The target was a cupin domain-containing protein from Dongia sp., possibly one domain of a longer chain. Its site consisted of beta strands and adjoining loops, and the binder was an antibody Fv.

Target sequence: MGVKLIRFGSNPPAIETGMPGNVISGNPSTKLQNYYTDQTGQFFAGIWESAPGKWQVSYGEEEFCAILAGKAVLTNVEGVAETFQKGDAFVIPKGFTGSWETIEAVKKWYVIFEPKV

Starting design: VH: DVQLQESGPSLVKPSQTLSLTCSVTGDSVLRGRRSWIRKFPGNRLEYMGFVALKDIIYYNPSLKSRISITRDTSKNQYYLDLNSVTTEDTATYYCANLERGYWGQGTLVTVSA VL: DIVLTQSPATLSVTPGNSVSLSCRASQSVSNKLHWYQQKSHESPRLLIKYASTLISGIPSRFSGSGSGTDFTLSINSVETEDFGMYFCQQSQESIYTFGGGTKLEIK

Predicted complex (target, then binder):
Amino acid sequence: MGVKLIRFGSNPPAIETGMPGNVISGNPSTKLQNYYTDQTGQFFAGIWESAPGKWQVSYGEEEFCAILAGKAVLTNVEGVAETFQKGDAFVIPKGFTGSWETIEAVKKWYVIFEPKV
Amino acid sequence: DVQLQESGPSLVKPSQTLSLTCSVTGDSVLRGRRSWIRKFPGNRLEYMGFVALKDIIYYNPSLKSRISITRDTSKNQYYLDLNSVTTEDTATYYCANLERGYWGQGTLVTVSA
Amino acid sequence: DIVLTQSPATLSVTPGNSVSLSCRASQSVSNKLHWYQQKSHESPRLLIKYASTLISGIPSRFSGSGSGTDFTLSINSVETEDFGMYFCQQSQESIYTFGGGTKLEIK
Repeated sequence: MGVKLIRFGSNPPAIETGMPGNVISGNPSTKLQNYYTDQTGQFFAGIWESAPGKWQVSYGEEEFCAILAGKAVLTNVEGVAETFQKGDAFVIPKGFTGSWETIEAVKKWYVIFEPKV
Repeated sequence: DVQLQESGPSLVKPSQTLSLTCSVTGDSVLRGRRSWIRKFPGNRLEYMGFVALKDIIYYNPSLKSRISITRDTSKNQYYLDLNSVTTEDTATYYCANLERGYWGQGTLVTVSA
Repeated sequence: DIVLTQSPATLSVTPGNSVSLSCRASQSVSNKLHWYQQKSHESPRLLIKYASTLISGIPSRFSGSGSGTDFTLSINSVETEDFGMYFCQQSQESIYTFGGGTKLEIK
């Protein structure tokens, strides 16, 4: 029996909803549909959405992002900010600490890799 | 294989913050709903809330002004802070992933002057 | 909140006999009703998920049935290790709730 591919949109997982911790401003409600987690629990792929708001982040994992809608700003601890919007793709490397701000409601594809040290 | 283990003080004074740690082994703390549940004297269970992937957090509305659930991926741990406790918060606290059937052993926290 | 009402509160049974435990939801939870066993000084143990799916490693004498608002956990030929508390839990809404429990004890 061959391993089957997982298409986003097909047999969607239940939507997880909540808020990020350490909110700085706004009311950034979030939604998550995680389509795939590998057998080791290190690789995750899915769809994430956020309403406008800003919160502190600290990454212990690697994350690839592809913005499907909206606009976000990531700012590191030195105050260096970079804006991402529809059509942009980027990586948030392990160790990134700073803030995420959703300027316009964001929808993105994500891939997360949690390294085992 | 998968193991969850609560740690923290067993006695907390009223008005202080109750702080507990859940250590996860054999599984990633990023996987699933990382939940806190408490069991009151008399066997009533209360779901307190969770942290999930992408720091999606949900709190029981009855606790929303007092509860904080956070996570540290590098330590593979997640945490409960419950502020302004009263004797009504005396309970056995469990960390759990309910969907996959994993529970910690539970830790009794007594709130007493 | 979805209220889960379990009955009876206590059920006394002689080992070898069969029993049924009831859980009634205040509104439909579809099949999103789960059963736990908790023995003294132990953590809850998941027995059945989604009303009727037996968890791997749980003895086949346990079974679940029901949908919507009325659910039953059945234990065929109760064994001495089965005594303890049984809870139902719903996952229809993000705020999970638990039933008040049924204590299964030796007659």

Each chain was numbered sequentially, without an antibody numbering scheme. Every structure, and every gain, loss or tie, was computed rather than measured.

At the start, heavy CDR-H2 lay across strands bearing target Leu32, Phe44, Trp48, Tyr110 and Ile112. Heavy CDR-H1 reached target Glu16, Glu61, Glu114 and the stretch from Thr37 to Gln39. Each round was built on and compared with the best design so far, called the reference.

Round 1 combined heavy serine 28 to asparagine with heavy leucine 53 to tyrosine. The serine had hydrogen-bonded to target Glu114, and the leucine had rested against target Leu32, Asn34, Phe44, Tyr110 and Ile112. According to the prediction, the variant bound far worse than the reference, and it was dropped. It could not be placed reliably on the target. Tyrosine may have been too bulky for the leucine's enclosed position, but this round could not separate the replacements.

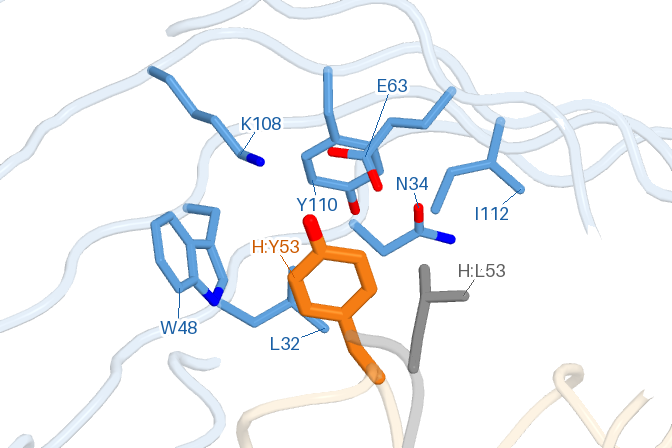
Heavy leucine 53 to tyrosine, overlaid on the reference pose near target Leu32, Asn34, Tyr110 and Ile112, with the old side chain gray, the new one orange and target residues blue. The close-ups each come from a single predicted structure, whose polar contacts are dashed; the text goes by what most predictions agree on, which may be fewer bonds.

Round 2 changed heavy aspartate 55 to tyrosine. The aspartate had only grazed target Met19, Pro20 and Gly21. In terms of predicted binding, this was a large step backward, and aspartate stayed. The tyrosine reached target Trp48, while heavy Lys54 left target Leu32 and Trp48 for new contacts with Tyr59 and Glu61, and heavy Leu53 lost target Asn34. The ring probably displaced its neighbors.

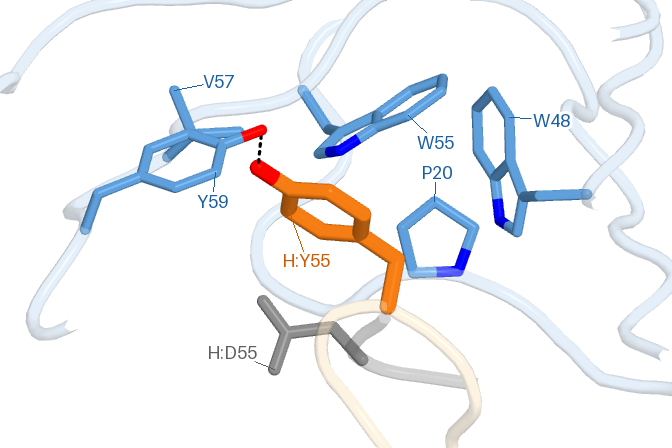
Heavy aspartate 55 to tyrosine, with target Pro20, Trp48, Trp55, Val57 and Tyr59.

Round 3 took heavy lysine 54 to leucine. The lysine had lain against target Leu32, Trp48 and Ile112, with a hydrogen bond to Tyr59, a salt bridge to Glu63 and the like charge of Lys108 nearby. As a result of the replacement, predicted affinity was gained, and the variant became the reference. Leucine nestled against target Trp48, Tyr110 and Ile112. Removing a charge from this largely hydrophobic patch, and from beside target Lys108, apparently outweighed the lost polar bonds.

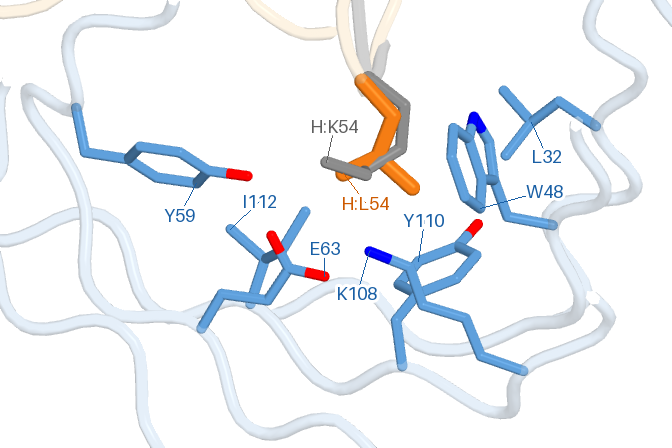
Heavy lysine 54 to leucine, with target Trp48, Glu63, Lys108, Tyr110 and Ile112.

Round 4 shortened heavy isoleucine 56 to valine. The isoleucine had touched target Glu16, Thr17, Thr30, Lys31 and Leu32. The variant was predicted to bind about as well as the reference, which stood. Valine kept target Glu16, Thr17 and Leu32, and heavy Ser28 picked up target Gly41. The contacts with target Thr30 and Lys31 seemed dispensable.

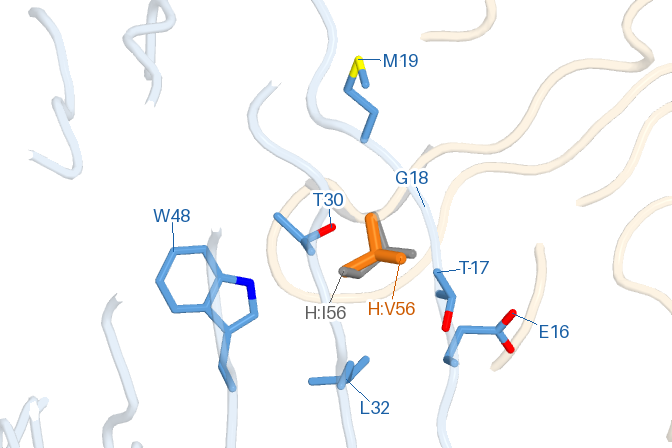
Heavy isoleucine 56 to valine, with target Glu16, Thr17, Thr30 and Leu32.

Round 5 changed light serine 52 to threonine, at a CDR-L2 position with no persistent target contact. For computed binding, this was neither a gain nor a loss, and serine was retained. Threonine also stayed clear of the target, which probably explained the tie, although heavy Ser28 gained a hydrogen bond to the backbone of target Gly41.

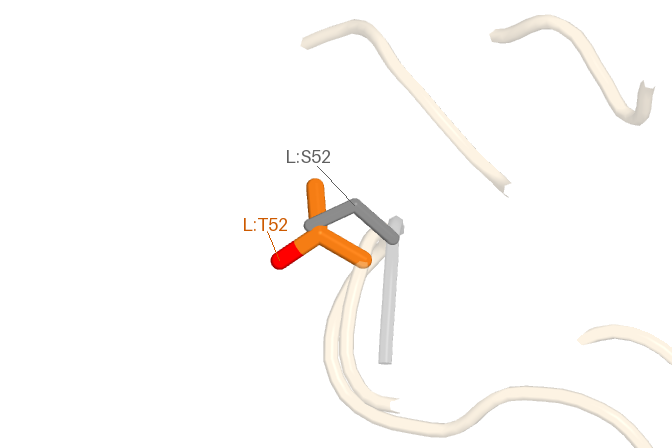
Light serine 52 to threonine, with no target residue near enough to draw.

Round 6 took heavy leucine 54 to phenylalanine, where leucine had met target Trp48, Tyr110 and Ile112. Modelled affinity was lost as a result, so leucine remained. The ring kept those partners and added target Leu32, Glu63 and Lys108, while heavy Ile56 lost target Thr17. Despite touching more of the target, it may have crowded the patch and its charged rim.

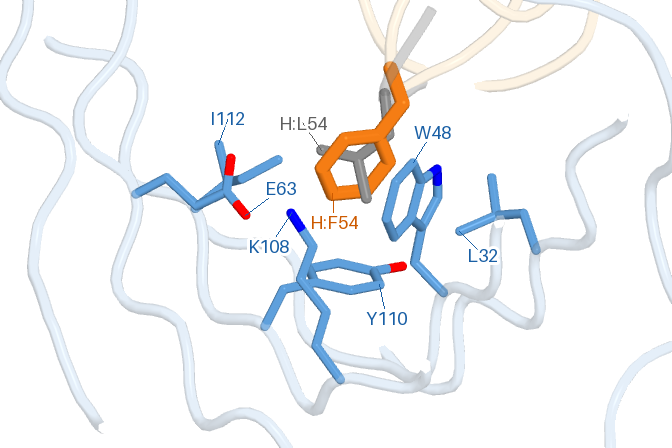
Heavy leucine 54 to phenylalanine, with target Leu32, Trp48, Glu63, Lys108, Tyr110 and Ile112.

Round 7 changed heavy phenylalanine 50 to valine in CDR-H2. The ring had leaned on target Glu16. According to the prediction, the variant bound worse than the reference, and it was set aside. Valine made no lasting target contact, and heavy framework Thr73 lost target Gly60, Glu61 and Glu114. The ring's bulk may have helped set the angle of the whole domain against the target.

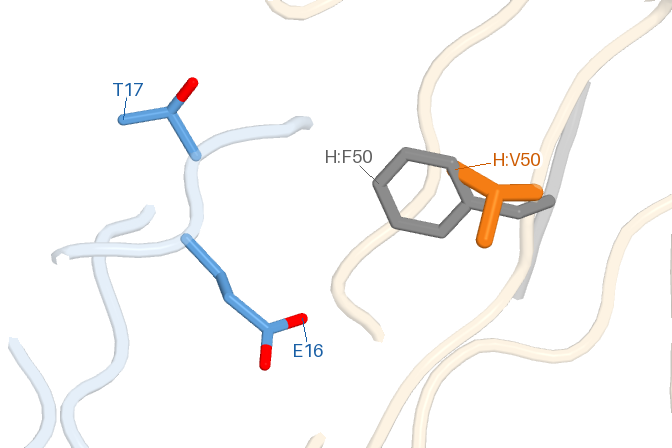
Heavy phenylalanine 50 to valine, with target Glu16 and Thr17.

Round 8 took heavy isoleucine 57 to tyrosine. The isoleucine had shared a backbone-to-backbone hydrogen bond with target Met19. In modelled binding, this was a major step backward, and it was not kept. The bond survived and the ring met target Pro20 and Gly21, but heavy Ile56 lost target Glu16 and Thr17. Accommodating the ring probably pulled that neighbor off the target strand.

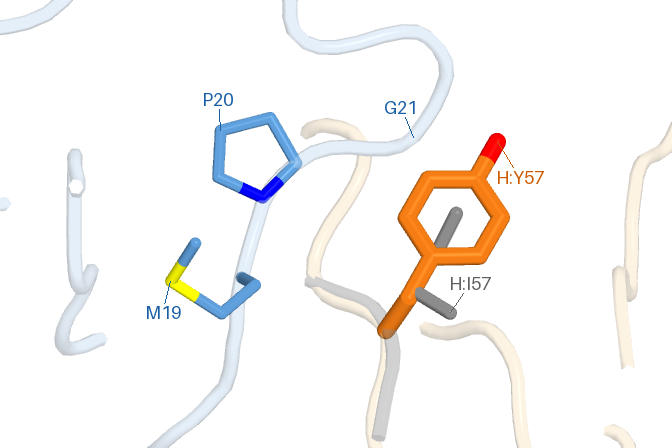
Heavy isoleucine 57 to tyrosine, with target Met19, Pro20 and Gly21.

Round 9 paired heavy isoleucine 56 to valine with heavy tyrosine 58 to glycine. The isoleucine had contacted target Glu16, Thr17 and Thr30 through Leu32, while the tyrosine had just brushed Thr17. With the pair, predicted affinity rose, and both replacements entered the reference. Valine touched target Glu16, Thr17, Gly18 and Leu32, and glycine had no stable partner. Light Ser94 in CDR-L3 gained a hydrogen bond to the backbone of target Thr17. Since valine alone had been neutral, removing the tyrosine probably mattered, alone or together with valine, perhaps by letting the light chain approach.

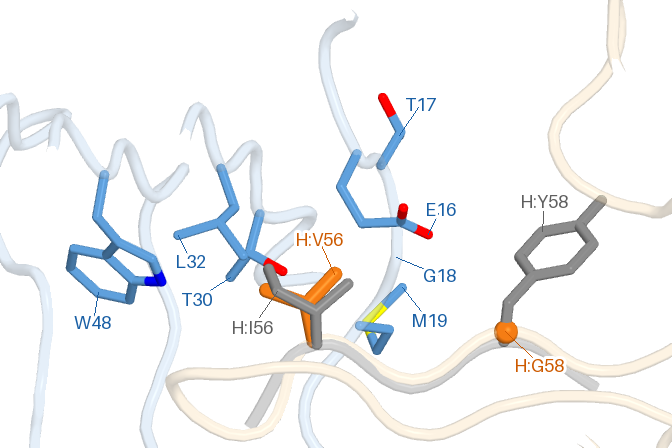
Heavy isoleucine 56 to valine and tyrosine 58 to glycine, with target Glu16, Thr17, Gly18 and Leu32.

Round 10 changed heavy arginine 33 to lysine in CDR-H1. The arginine had formed a salt bridge with target Glu16. The variant was predicted to bind better and became the reference. Lysine kept the bridge and lay against the glutamate, which gained a hydrogen bond from light Ser94 and lost contact with heavy Val56. The smaller charged group seemed to allow a better polar arrangement there.

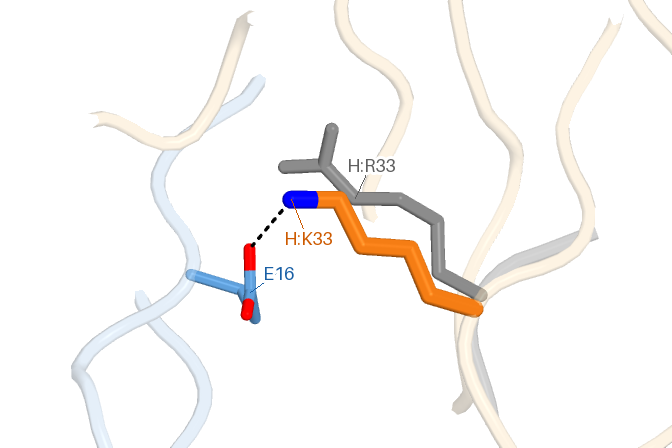
Heavy arginine 33 to lysine, with target Glu16.

Round 11 combined heavy valine 56 to phenylalanine with light serine 94 to glutamine. The valine had touched target Gly18 and Leu32, and the serine had hydrogen-bonded to target Glu16 and the Thr17 backbone. In terms of expected binding, the pair was a large setback and was discarded. No dependable pose emerged. Either larger side chain could have obstructed the close approach to this strand, and neither could be singled out.

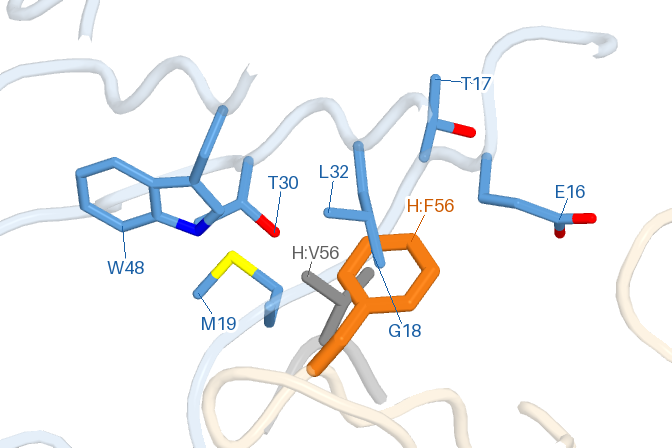
Heavy valine 56 to phenylalanine, with target Glu16, Thr17, Gly18 and Leu32.

Round 12 took heavy leucine 30 to tryptophan in CDR-H1. The leucine had sat against target Phe44, Glu61 and Glu114. Computed affinity fell as a result, and leucine stayed. Tryptophan kept these partners and added a hydrogen bond to target Glu61, while heavy Leu53 gained target Asn34. The contacts did not explain the loss.

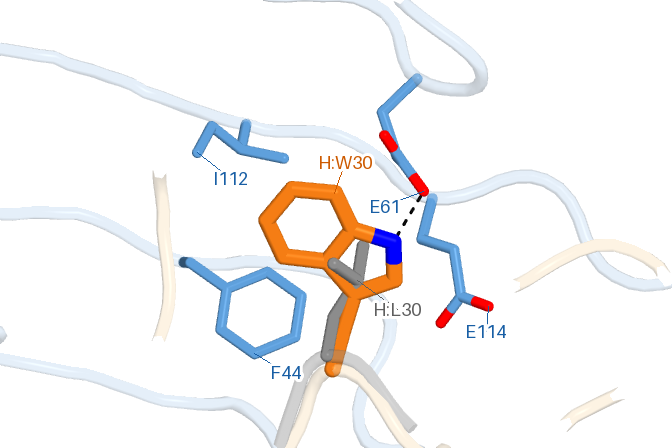
Heavy leucine 30 to tryptophan, with target Phe44, Glu61, Ile112 and Glu114.

Round 13 tested heavy serine 28 to asparagine alone, at the CDR-H1 position hydrogen-bonded to target Glu114. According to the prediction, the variant bound much like the reference, which was retained. Asparagine preserved that bond and added another to the backbone of target Gly41, without evident benefit. This pointed to heavy Tyr53 as the likelier problem in round 1, although the reference had since changed.

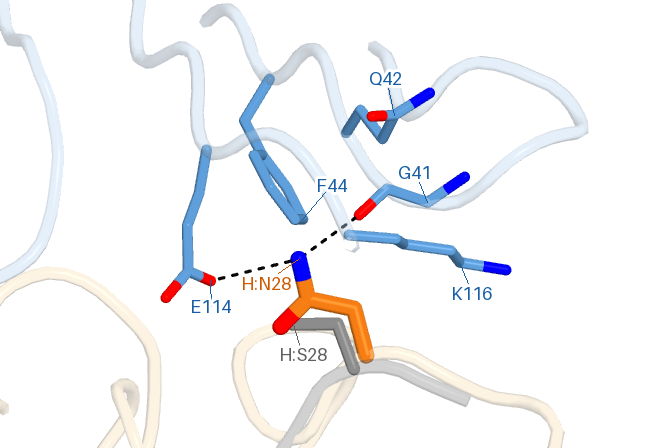
Heavy serine 28 to asparagine, with target Gly41, Gln42 and Glu114.

Round 14 paired heavy leucine 30 to valine with heavy aspartate 55 to proline. The leucine had contacted target Phe44, Glu61 and Glu114, and the aspartate had skimmed target Met19 through Gly21. For predicted binding, this was a step backward, and neither was kept. Valine no longer reached target Glu61, proline remained marginal, and target Leu32 traded heavy Leu53 for heavy Leu54. The shorter side chain, a stiffened CDR-H2 or both could have been responsible.

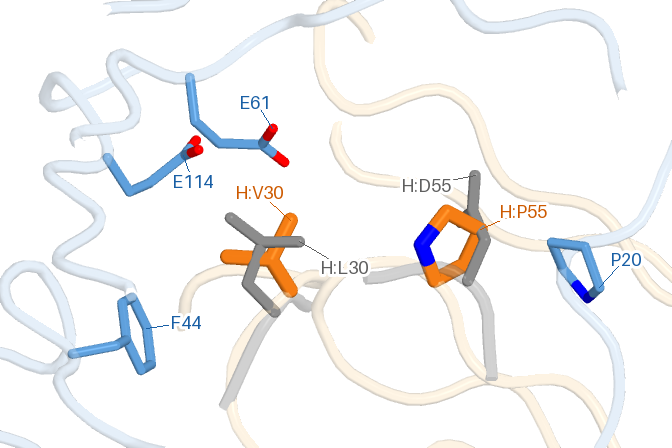
Heavy leucine 30 to valine and aspartate 55 to proline, with target Pro20, Phe44, Glu61 and Glu114.

Round 15 changed heavy arginine 31 to lysine in CDR-H1. The arginine had rested on target Thr37 and hydrogen-bonded to the Gln39 backbone. Modelled affinity was neither gained nor lost, so arginine remained. Lysine kept target Thr37 without the hydrogen bond, suggesting that the bond contributed little.

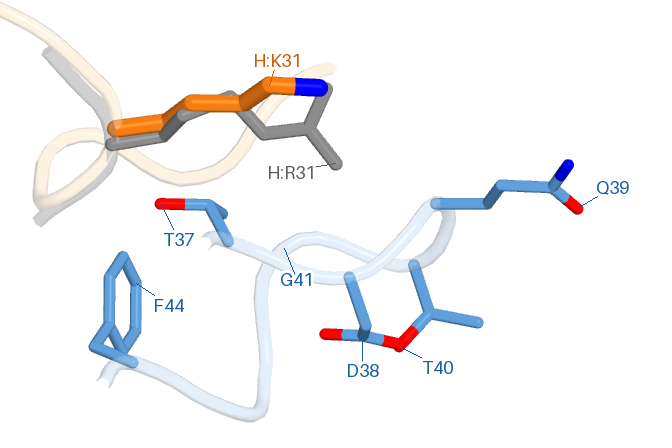
Heavy arginine 31 to lysine, with target Thr37, Asp38 and Gln39.

Round 16 took heavy leucine 30 to isoleucine, where leucine had met target Phe44, Glu61 and Glu114. The variant was predicted to bind about the same as the reference and was not adopted. Isoleucine held the same partners, and heavy Arg31 gained target Gly41 and Phe44. An aliphatic side chain of equal size apparently served equally well.

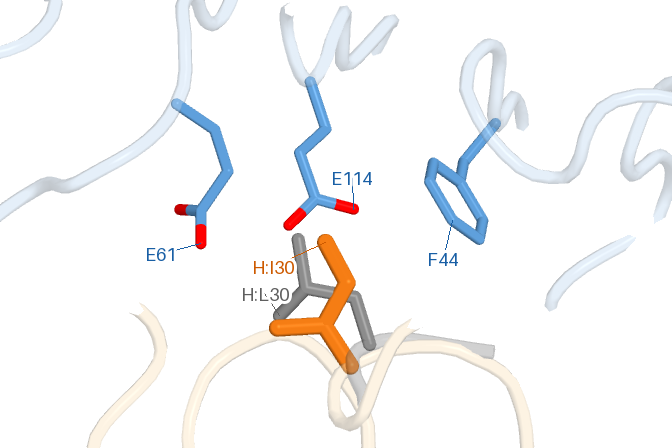
Heavy leucine 30 to isoleucine, with target Phe44, Glu61 and Glu114.

Round 17 changed heavy lysine 33 to tyrosine. The lysine had lain against target Glu16 in a salt bridge. In computed binding, this was a large step backward, and lysine stayed. Tyrosine still touched the glutamate, but the bridge and the glutamate's hydrogen bond from light Ser94 disappeared, and heavy Val56 lost target Gly18. Depriving the acid of its countercharge was the likely cause.

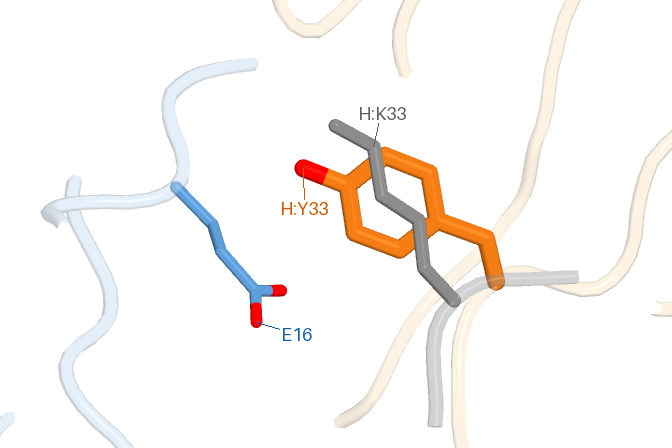
Heavy lysine 33 to tyrosine, with target Glu16.

The best design overall was the reference from round 10, predicted to bind far better than the start, with a confidently modelled interface. It carried heavy arginine 33 to lysine, lysine 54 to leucine, isoleucine 56 to valine and tyrosine 58 to glycine.

Final design: VH: DVQLQESGPSLVKPSQTLSLTCSVTGDSVLRGKRSWIRKFPGNRLEYMGFVALLDVIGYNPSLKSRISITRDTSKNQYYLDLNSVTTEDTATYYCANLERGYWGQGTLVTVSA VL: DIVLTQSPATLSVTPGNSVSLSCRASQSVSNKLHWYQQKSHESPRLLIKYASTLISGIPSRFSGSGSGTDFTLSINSVETEDFGMYFCQQSQESIYTFGGGTKLEIK

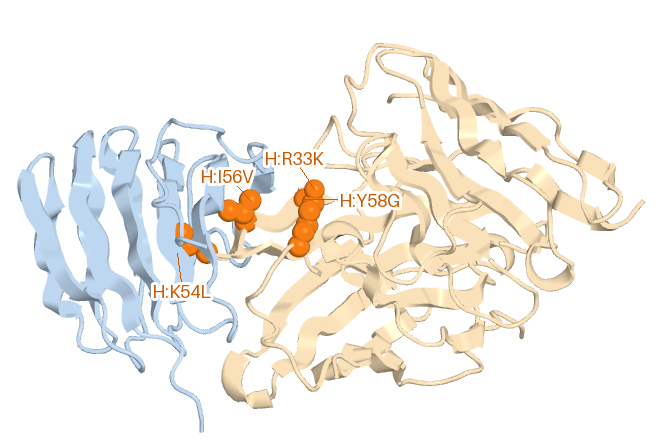
The whole final complex, with the target pale blue, the binder pale orange and side chains that differ from the start as orange spheres.

For this target, the predictions favored medium-sized aliphatic side chains on the hydrophobic strands: heavy Leu53 and Leu54 over target Leu32, Phe44, Trp48, Tyr110 and Ile112, leucine or isoleucine at heavy 30, and valine or isoleucine at heavy 56. At target Glu16 they favored a positive charge from heavy 33, lysine over arginine, supported by light Ser94, with heavy Phe50 retained and glycine at heavy 58 alongside Val56. Heavy Ile57 supplied a backbone hydrogen bond to target Met19, while heavy 28 and 31 and light 52 tolerated conservative replacements.

The predictions disfavored losing the charge at heavy 33 and introducing aromatic rings at heavy 30, 54, 55 or 57, probably also at 53 and possibly at 56. They also disfavored heavy Val30 combined with Pro55. Matching size and charge to the site appeared to matter more than adding contacts.